# Reshaping a minibinder on a Microbacterium alpha/beta hydrolase

The binder covers a patch of the Microbacterium alpha/beta hydrolase made mostly of loops, rich in glycine and serine, beside a short helical stretch bearing hydrophobic side chains. All structures and binding changes here come from computation, and none is confirmed by measurement.

Target: MQDASIVVVPGLGGSSAGHWQSIWQEQYPAWVRSAPASWDQPDFDDWDSAVGRAMHAAGGPAVLVAHSLGCLSAVAFAAHSPERVRGVFLVAPPDPDAPSFPTEALSFRAATASLGPLPIPAIAVTSTSDPYCPTDRSPDICRRWGAHQIDIGDAGHINVLSGHGPWPEGLDLLRGFFRDLEGSR

Starting binder: MSLPMLYKVQAEFYSWLRERGINPVADNDPERIKALLKEFLAEKVGDDFLTDDEMDDFLKQFFKELPQ

Structure prediction before any mutation:
């Protein structure tokens, strides 16, 4: 992973310094973070363009490491530009049809409504207590995208508030995903 | 309070809310959540651990962290 092309795709608010995405990037400073015009007023086209710019800066086909709303950007980008995406690592993807889905993010619901199985490898790390995705919905969303589901149990939204800062177990999952990608080359 | 300690106390508050069946994603009235924060601090930390203004700052960060 030290030399890997990775693009980090945060969710709403852009992932604070205590977030596992931020802590992992301190360990791997070559990873590129997506930088949309607004984290707080999310627009799908803005975020999709930001992923494209980050992919370019990463210098080749990259793995997308996404959290929450960023998962919808990652799957949509992988769907329209699969040749640029080596794989997607999705953490706590929200259910875009849930009552809890943010109304400011409805452009992301629209952009992902017709997506089927991704043509590239995908895993989704899910929590049974995610307030943004009912437990009975997680398998359907993962199946829709062709993502291999890794259910880690009662882990909240897998963020700072659920205690997922350093999150070494998650980094081990990412390392495992990378080994699988290298094994299938 | 240090940034690592702030994140820890916020995670403890979130866990405390969950134990009481309160989902702050759905039940996010700022005045109600602030009253619950006062109750949490009195029970787990100390009544005077945060000033009123510090509680407002704490909750601003807490609500920012919820969807992240």
């Amino acid at each position: 992973m030290q030399d890997a092309s990775i693009v980090v795709v945060p969710g709403l608010g852009g992932s604070s310094a205590g977030h596992w995405q931020s802590i992992w990037q301190e360990q791997y400073p070559a990873w590129v973070r997506s930088a949309p015009a607004s984290w707080d007023q999310p627009d799908f086209d803005d975020w999709d363009s930001a992923v494209g710019r980050a992919m370019h800066a990463a210098g080749g086909p990259a793995v997308l490491v996404a959290h929450s709303l960023g998962c919808l950007s990652a799957v949509a980008f992988a769907a329209h530009s699969p040749e640029r995406v080596r794989g997607v690592f999705l953490v706590a993807p929200p259910d875009p049809d849930a009552p809890s889905f943010p109304t400011e993010a409805l452009s992301f619901r629209a952009a992902t409504a017709s997506l089927g199985p991704l043509p590239i490898p995908a895993i989704a790390v899910t929590s049974t207590s995610d307030p943004y995705c009912p437990t009975d919905r997680s398998p359907d969303i993962c199946r829709r995208w062709g993502a291999h589901q890794i259910d880690i149990g009662d882990a909240g939204h897998i963020n700072v508030l659920s205690g997922h800062g350093p999150w070494p177990e998650g980094l081990d999952l990412l390392r495992g995903f990378f080994r699988d990608l290298e094994g299938s080359r | 309070m240090s940034l690592p300690m702030l994140y820890k106390v916020q995670a403890e508050f979130y866990s405390w809310l969950r134990e009481r069946g309160i989902n702050p994603v759905a039940d996010n009235d700022p005045e109600r959540i602030k009253a619950l924060l006062k109750e949490f601090l009195a029970e787990k930390v100390g009544d005077d651990f945060l000033t009123d203004d510090e509680m407002d700052d704490f909750l601003k960060q807490f609500f920012k962290e919820l969807p992240q």

The binder's first and third helices meet at target Val160 and Leu161, while its tail lies along the target loop from Leu12 to Ser16. Each variant is built on the reference, the best design so far, and compared with it. Replacements are always in the binder.

## Methionine in place of Asn23, isoleucine in place of Leu66

How does this variant bind compared with the reference?

Prediction: Far more weakly.

In the reference, the binder's loop residue Asn23 grazes target Pro131. Leu66, in the third helix, rests on target Leu161 and hydrogen-bonds through its backbone to target Asn159. The variant has no reliable modelled placement, so contacts cannot show which replacement is responsible.

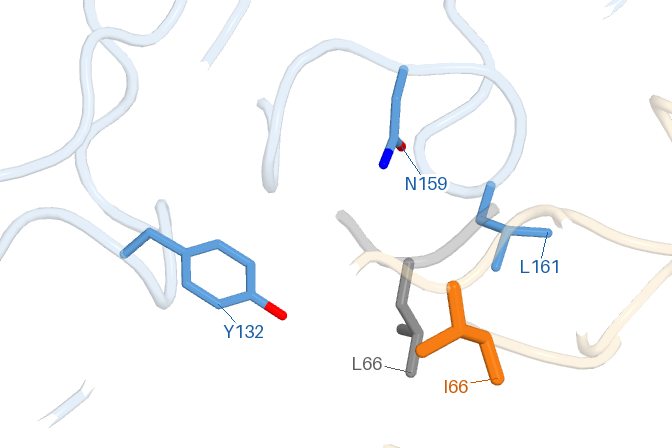
Isoleucine in place of Leu66 near target Tyr132, Asn159 and Leu161, with the old side chain gray, the new one orange and the target blue. The close-ups each come from a single predicted structure, whose polar contacts are dashed; the text goes by what most predictions agree on, which may be fewer bonds.

## Leucine in place of Gln10, aspartate in place of Asn23

Is this variant a stronger binder than the reference, or a weaker one?

Prediction: A much stronger one, and it becomes the reference.

Position 10, in the first helix, brushes target Leu161 before and after, as position 23 does target Pro131. Binder Pro67 loses a backbone hydrogen bond to target His157. These contacts do not explain the gain, though leucine plausibly suits a hydrophobic neighbor better than glutamine does.

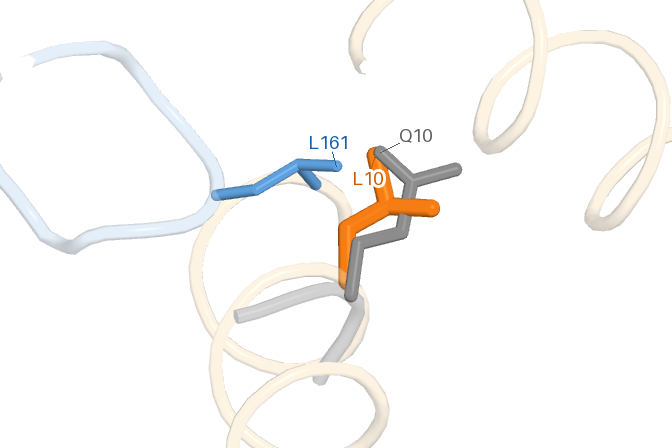
Leucine in place of Gln10, beside target Leu161.

## Serine in place of Met55, lysine in place of Pro67

Should you expect these replacements to leave binding intact, or change it?

Prediction: Change it, for the better. Both are carried forward.

Position 55, in the third helix, has no lasting target contact either way. Pro67 sits against target Leu12, whereas lysine only skims Leu12 and Tyr132. The backbone hydrogen bond of binder Leu66 switches from target Asn159 to Tyr132. Removing proline's rigid ring may let the tail settle differently.

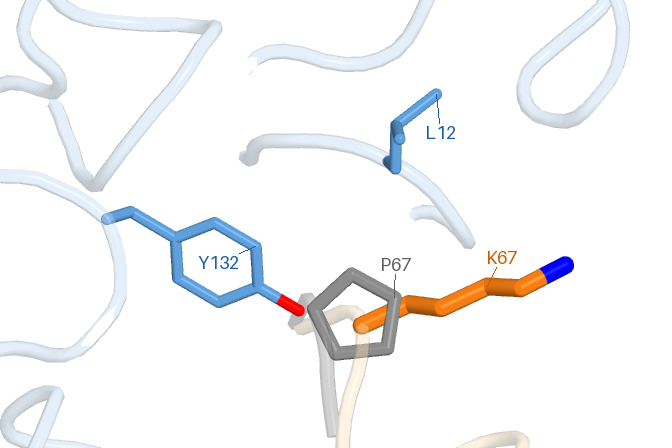
Lysine in place of Pro67, with target Leu12 and Tyr132.

## Isoleucine in place of Asp23, lysine in place of Glu65

How does this variant's binding compare with the reference's?

Prediction: It is much weaker.

Ile23 loses the light touch on target Pro131. In the third helix, Lys65 keeps glutamate's contacts: hydrogen bonds to target Ser16 and Asn159, the latter from its backbone, and packing against Val160 and Leu161. However, binder Tyr7 leaves target Ser16 and Ala17, and binder Gln68 shifts. The reversed charge may unsettle these neighbors.

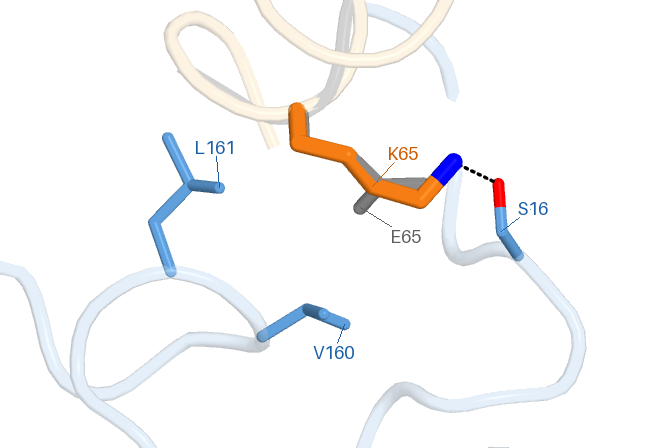
Lysine in place of Glu65, with target Ser16, Val160 and Leu161.

## Phenylalanine in place of Tyr7, methionine in place of Leu50

Which describes this variant better, stronger or weaker than the reference?

Prediction: Neither; it binds about equally, and the reference stays.

Phe7, in the first helix, covers target Ser16, Ala17, Gly18 and Val160 just as tyrosine does, suggesting that the ring matters more than the hydroxyl. Loop position 50 makes no stable contact.

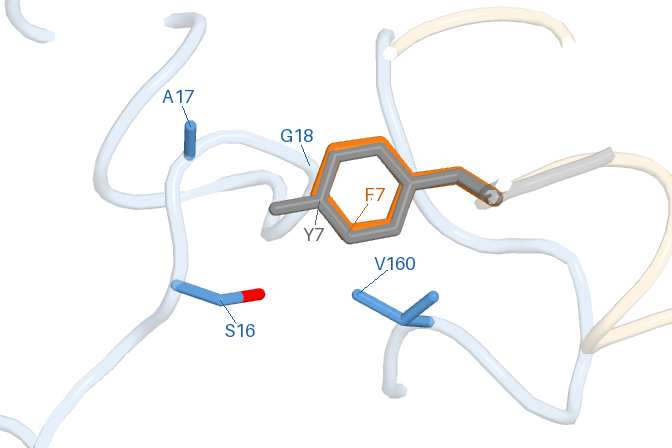
Phenylalanine in place of Tyr7, with target Ser16, Ala17, Gly18 and Val160.

## Glutamate in place of Met5, glutamine in place of Leu10

Will these replacements preserve binding, or alter it?

Prediction: Alter it, for the worse.

Position 5, in the first helix, stays off the interface. Gln10 grazes target Leu161 as leucine does, and binder Lys67 gains a salt bridge to target Glu104. Together with the earlier gain, this suggests a preference for leucine at 10, although neither variant isolates it.

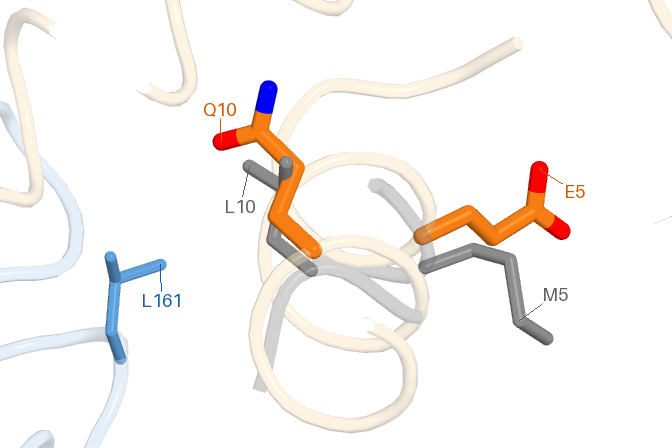
Glutamine in place of Leu10 and glutamate in place of Met5, with target Leu161.

## Lysine in place of Arg18, aspartate in place of Glu65

How well does this variant bind relative to the reference?

Prediction: Far less well.

Arg18, in the first helix, forms a salt bridge with target Asp154, which lysine here scarcely reaches. Asp65 keeps the hydrogen bond to target Ser16 but loses the backbone bond to Asn159. Both replacements preserve charge while shortening the side chain, so reach may matter at either site.

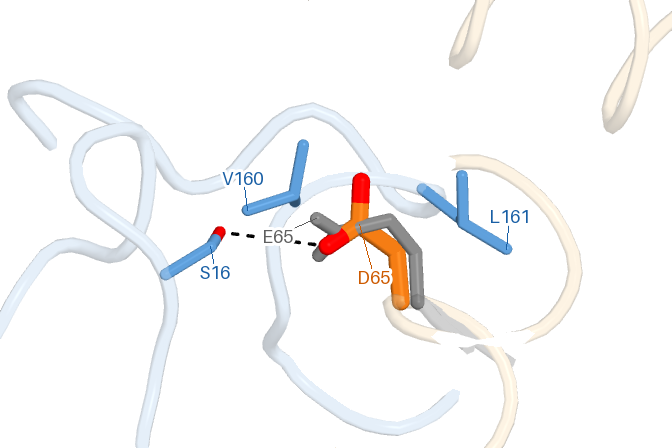
Aspartate in place of Glu65, with target Ser16, Val160 and Leu161.

## Phenylalanine in place of Glu65, valine in place of Leu66

Is this a stronger or a weaker binder than the reference?

Prediction: A much weaker one.

Phe65 lies against target Ser16, Val160 and Leu161 but makes neither of glutamate's hydrogen bonds. Val66 retains leucine's contacts, while binder Tyr7 slips off target Ser16 and Ala17. Hydrophobic bulk at 65 seems a poor substitute for polar bonding.

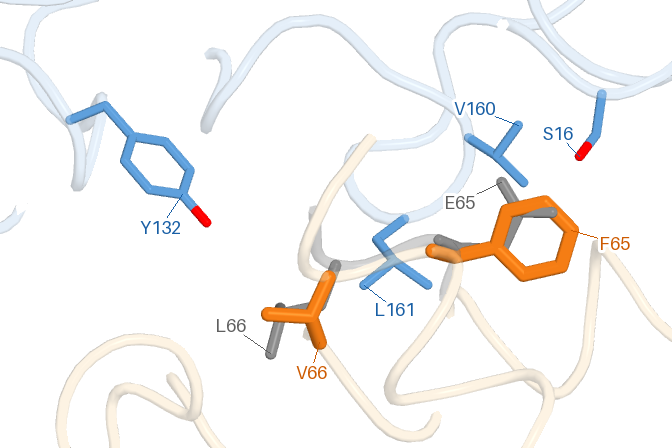
Phenylalanine in place of Glu65 and valine in place of Leu66, with target Ser16, Tyr132, Val160 and Leu161.

## Valine in place of Tyr14, lysine in place of Glu65

Should you expect binding to hold steady, or change?

Prediction: Change, greatly for the worse.

Val14, in the first helix, still meets target Leu161, with a smaller side chain than tyrosine. Lys65 keeps both hydrogen bonds but loses target Val160, and binder Tyr7 again leaves target Ser16 and Ala17. The repetition casts suspicion on lysine without clearing valine.

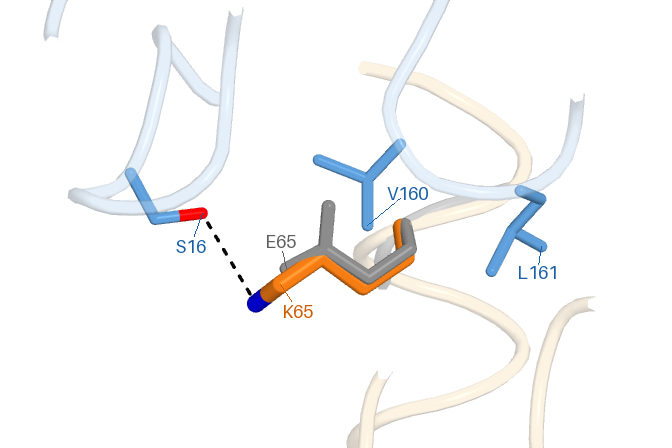
Lysine in place of Glu65, near target Ser16, Val160 and Leu161.

## Isoleucine in place of Tyr14, arginine in place of Leu66

How does this variant bind compared with the reference?

Prediction: Much more weakly.

Both new residues touch target Leu161, but Arg66 lacks leucine's backbone hydrogen bond to target Tyr132. Binder Ala11 loses target Leu161, and binder Arg18 trades its salt bridge for a hydrogen bond to that leucine's backbone. A charge beside this hydrophobic spot, or the missing ring, may displace the first helix.

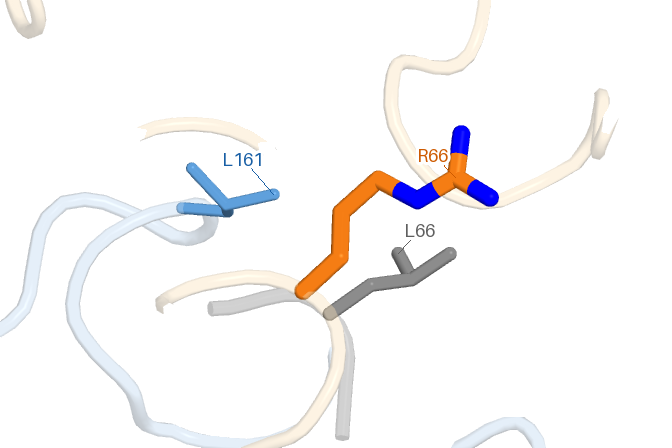
Arginine in place of Leu66, beside target Leu161.

## Phenylalanine in place of Tyr14, isoleucine in place of Leu66

Stronger than the reference, or weaker?

Prediction: Weaker.

Both residues stay on target Leu161, and the backbone bond from position 66 to target Tyr132 survives, so the contacts leave the decline unexplained. Tyrosine's hydroxyl may help, or isoleucine's branching near the backbone may fit the helix less well.

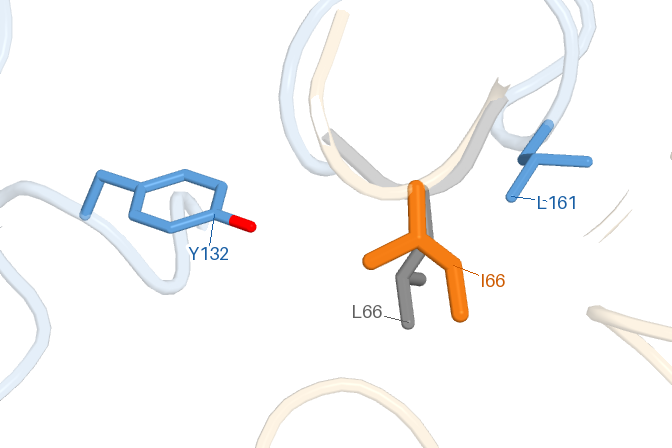
Isoleucine in place of Leu66, with target Tyr132 and Leu161.

## Phenylalanine in place of Tyr7 and Ala11, tryptophan in place of Glu65, asparagine in place of Gln68

Do these replacements leave binding intact, or change it?

Prediction: Change it, much for the worse.

The variant cannot be placed on the target with confidence. In the reference, Ala11 and Glu65 both adjoin target Leu161, where large rings might crowd each other. Terminal Gln68 hydrogen-bonds to the backbone of target Gly13 and Ser16, which the shorter asparagine might not reach.

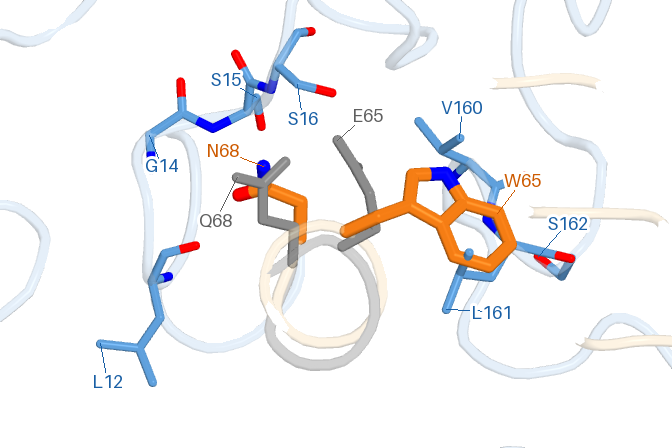
Asparagine in place of Gln68 and tryptophan in place of Glu65, laid onto the reference's pose, with target Leu12, Gly14, Ser15, Ser16 and Val160 to Ser162.

## Phenylalanine in place of Tyr7, lysine in place of Arg32

How tightly does this variant bind next to the reference?

Prediction: About as tightly, so the reference stays.

Phe7 again reproduces tyrosine's packing, and position 32, in the second helix, has no persistent target contact. Either ring appears acceptable at 7.

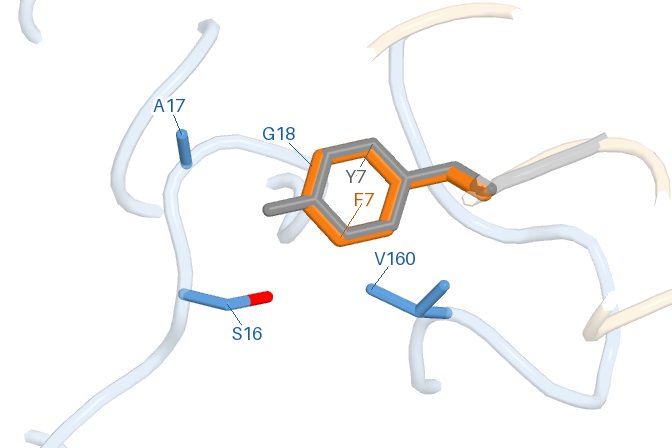
Phenylalanine in place of Tyr7, against target Ser16, Ala17, Gly18 and Val160.

## Glycine in place of Ala11, alanine in place of Tyr14, lysine in place of Arg18, methionine in place of Leu66

Is this variant the stronger binder or the weaker?

Prediction: The weaker.

Gly11 only brushes target Leu161, where alanine sits snugly. Ala14 and Met66 keep their contacts, and this time Lys18 holds the salt bridge to target Asp154. Thinner cover over target Leu161, or glycine loosening the helix, could explain the loss.

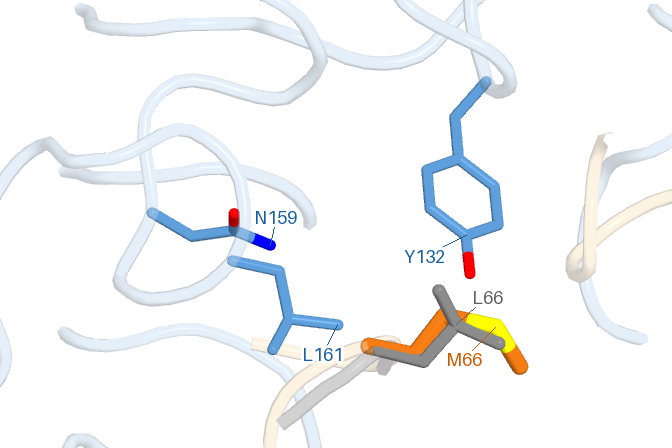
Methionine in place of Leu66, with target Tyr132, Asn159 and Leu161.

## Proline in place of Ala11 and Asn28, tyrosine in place of Val45, glutamate in place of Lys64

Should you expect binding to stay the same, or change?

Prediction: Change, for the better. All four are carried forward.

Pro11 keeps alanine's contact with target Leu161, and binder Leu10 now presses against that residue too. Positions 28, in a loop, and 45, in the second helix, stay off the interface. Glu64 brings a like charge near target Asp40, normally a liability, and binder Gln68 loses its bond to target Gly13. Closer hydrophobic packing may outweigh these costs, but no single replacement can take the credit.

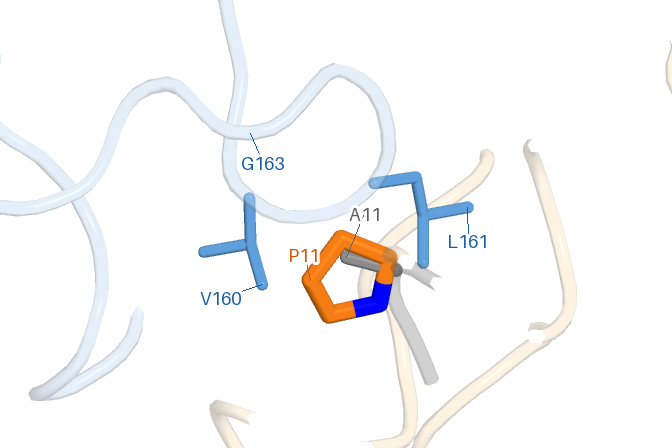
Proline in place of Ala11, with target Val160, Leu161 and Gly163.

## Valine in place of Leu10, tyrosine in place of Arg18, alanine in place of Glu65, histidine in place of Leu66

How does this variant bind compared with the reference?

Prediction: Far more weakly.

Val10 hardly reaches target Val160 and Leu161, and Tyr18 gives up the salt bridge. Ala65 loses both hydrogen bonds, His66 loses the backbone bond to target Tyr132, and binder Tyr7 leaves target Ala17 and Gly18. Any of these losses could contribute.

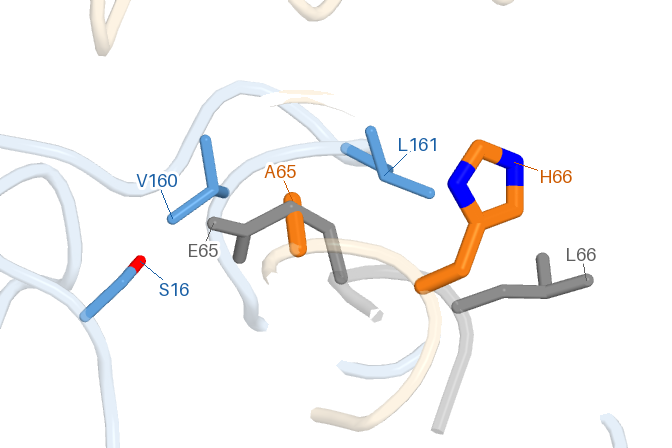
Alanine in place of Glu65 and histidine in place of Leu66, with target Ser16, Val160 and Leu161.

## What this target wants from a binder

The best design carries Leu10, Pro11, Asp23, Pro28, Tyr45, Ser55, Glu64 and Lys67. It is predicted to bind far better than the start, with a confidently modelled interface.

Final binder: MSLPMLYKVLPEFYSWLRERGIDPVADPDPERIKALLKEFLAEKYGDDFLTDDESDDFLKQFFEELKQ

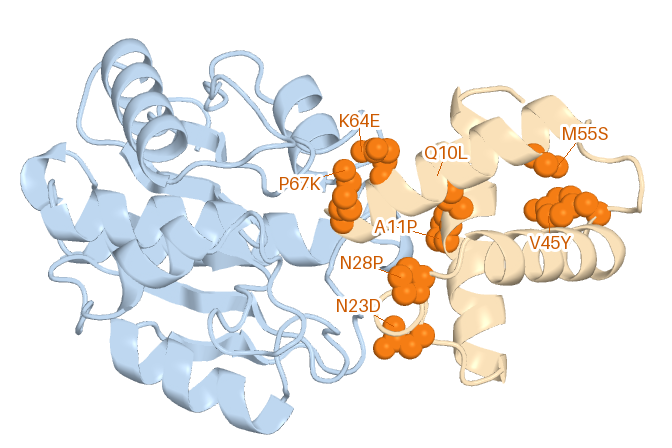
The final complex, with the target pale blue, the binder pale orange and side chains that differ from the start as orange spheres.

The predictions favor a hydrophobic collar around target Leu161, formed by binder Leu10, Pro11, Tyr14, Phe62 and Leu66. They also favor an aromatic ring at 7 over target Ala17, Gly18 and Val160. Binder Val25, never varied, covers target Pro131 and Tyr132.

Polar contacts surround this core. The favored set is binder Glu65 bonding to target Ser16 and Asn159, Arg18 pairing with target Asp154, and Gln68 lying along the target's glycine and serine loop. In the final model, binder Lys67 also rests on target Leu12 and pairs with Asp40.

The predictions argue against replacing Glu65, Leu66 or Tyr14, shortening or neutralizing Arg18, and putting glutamine or valine at 10. Every variant doing so is predicted to bind more weakly, though each carries other replacements, so these preferences remain inferences.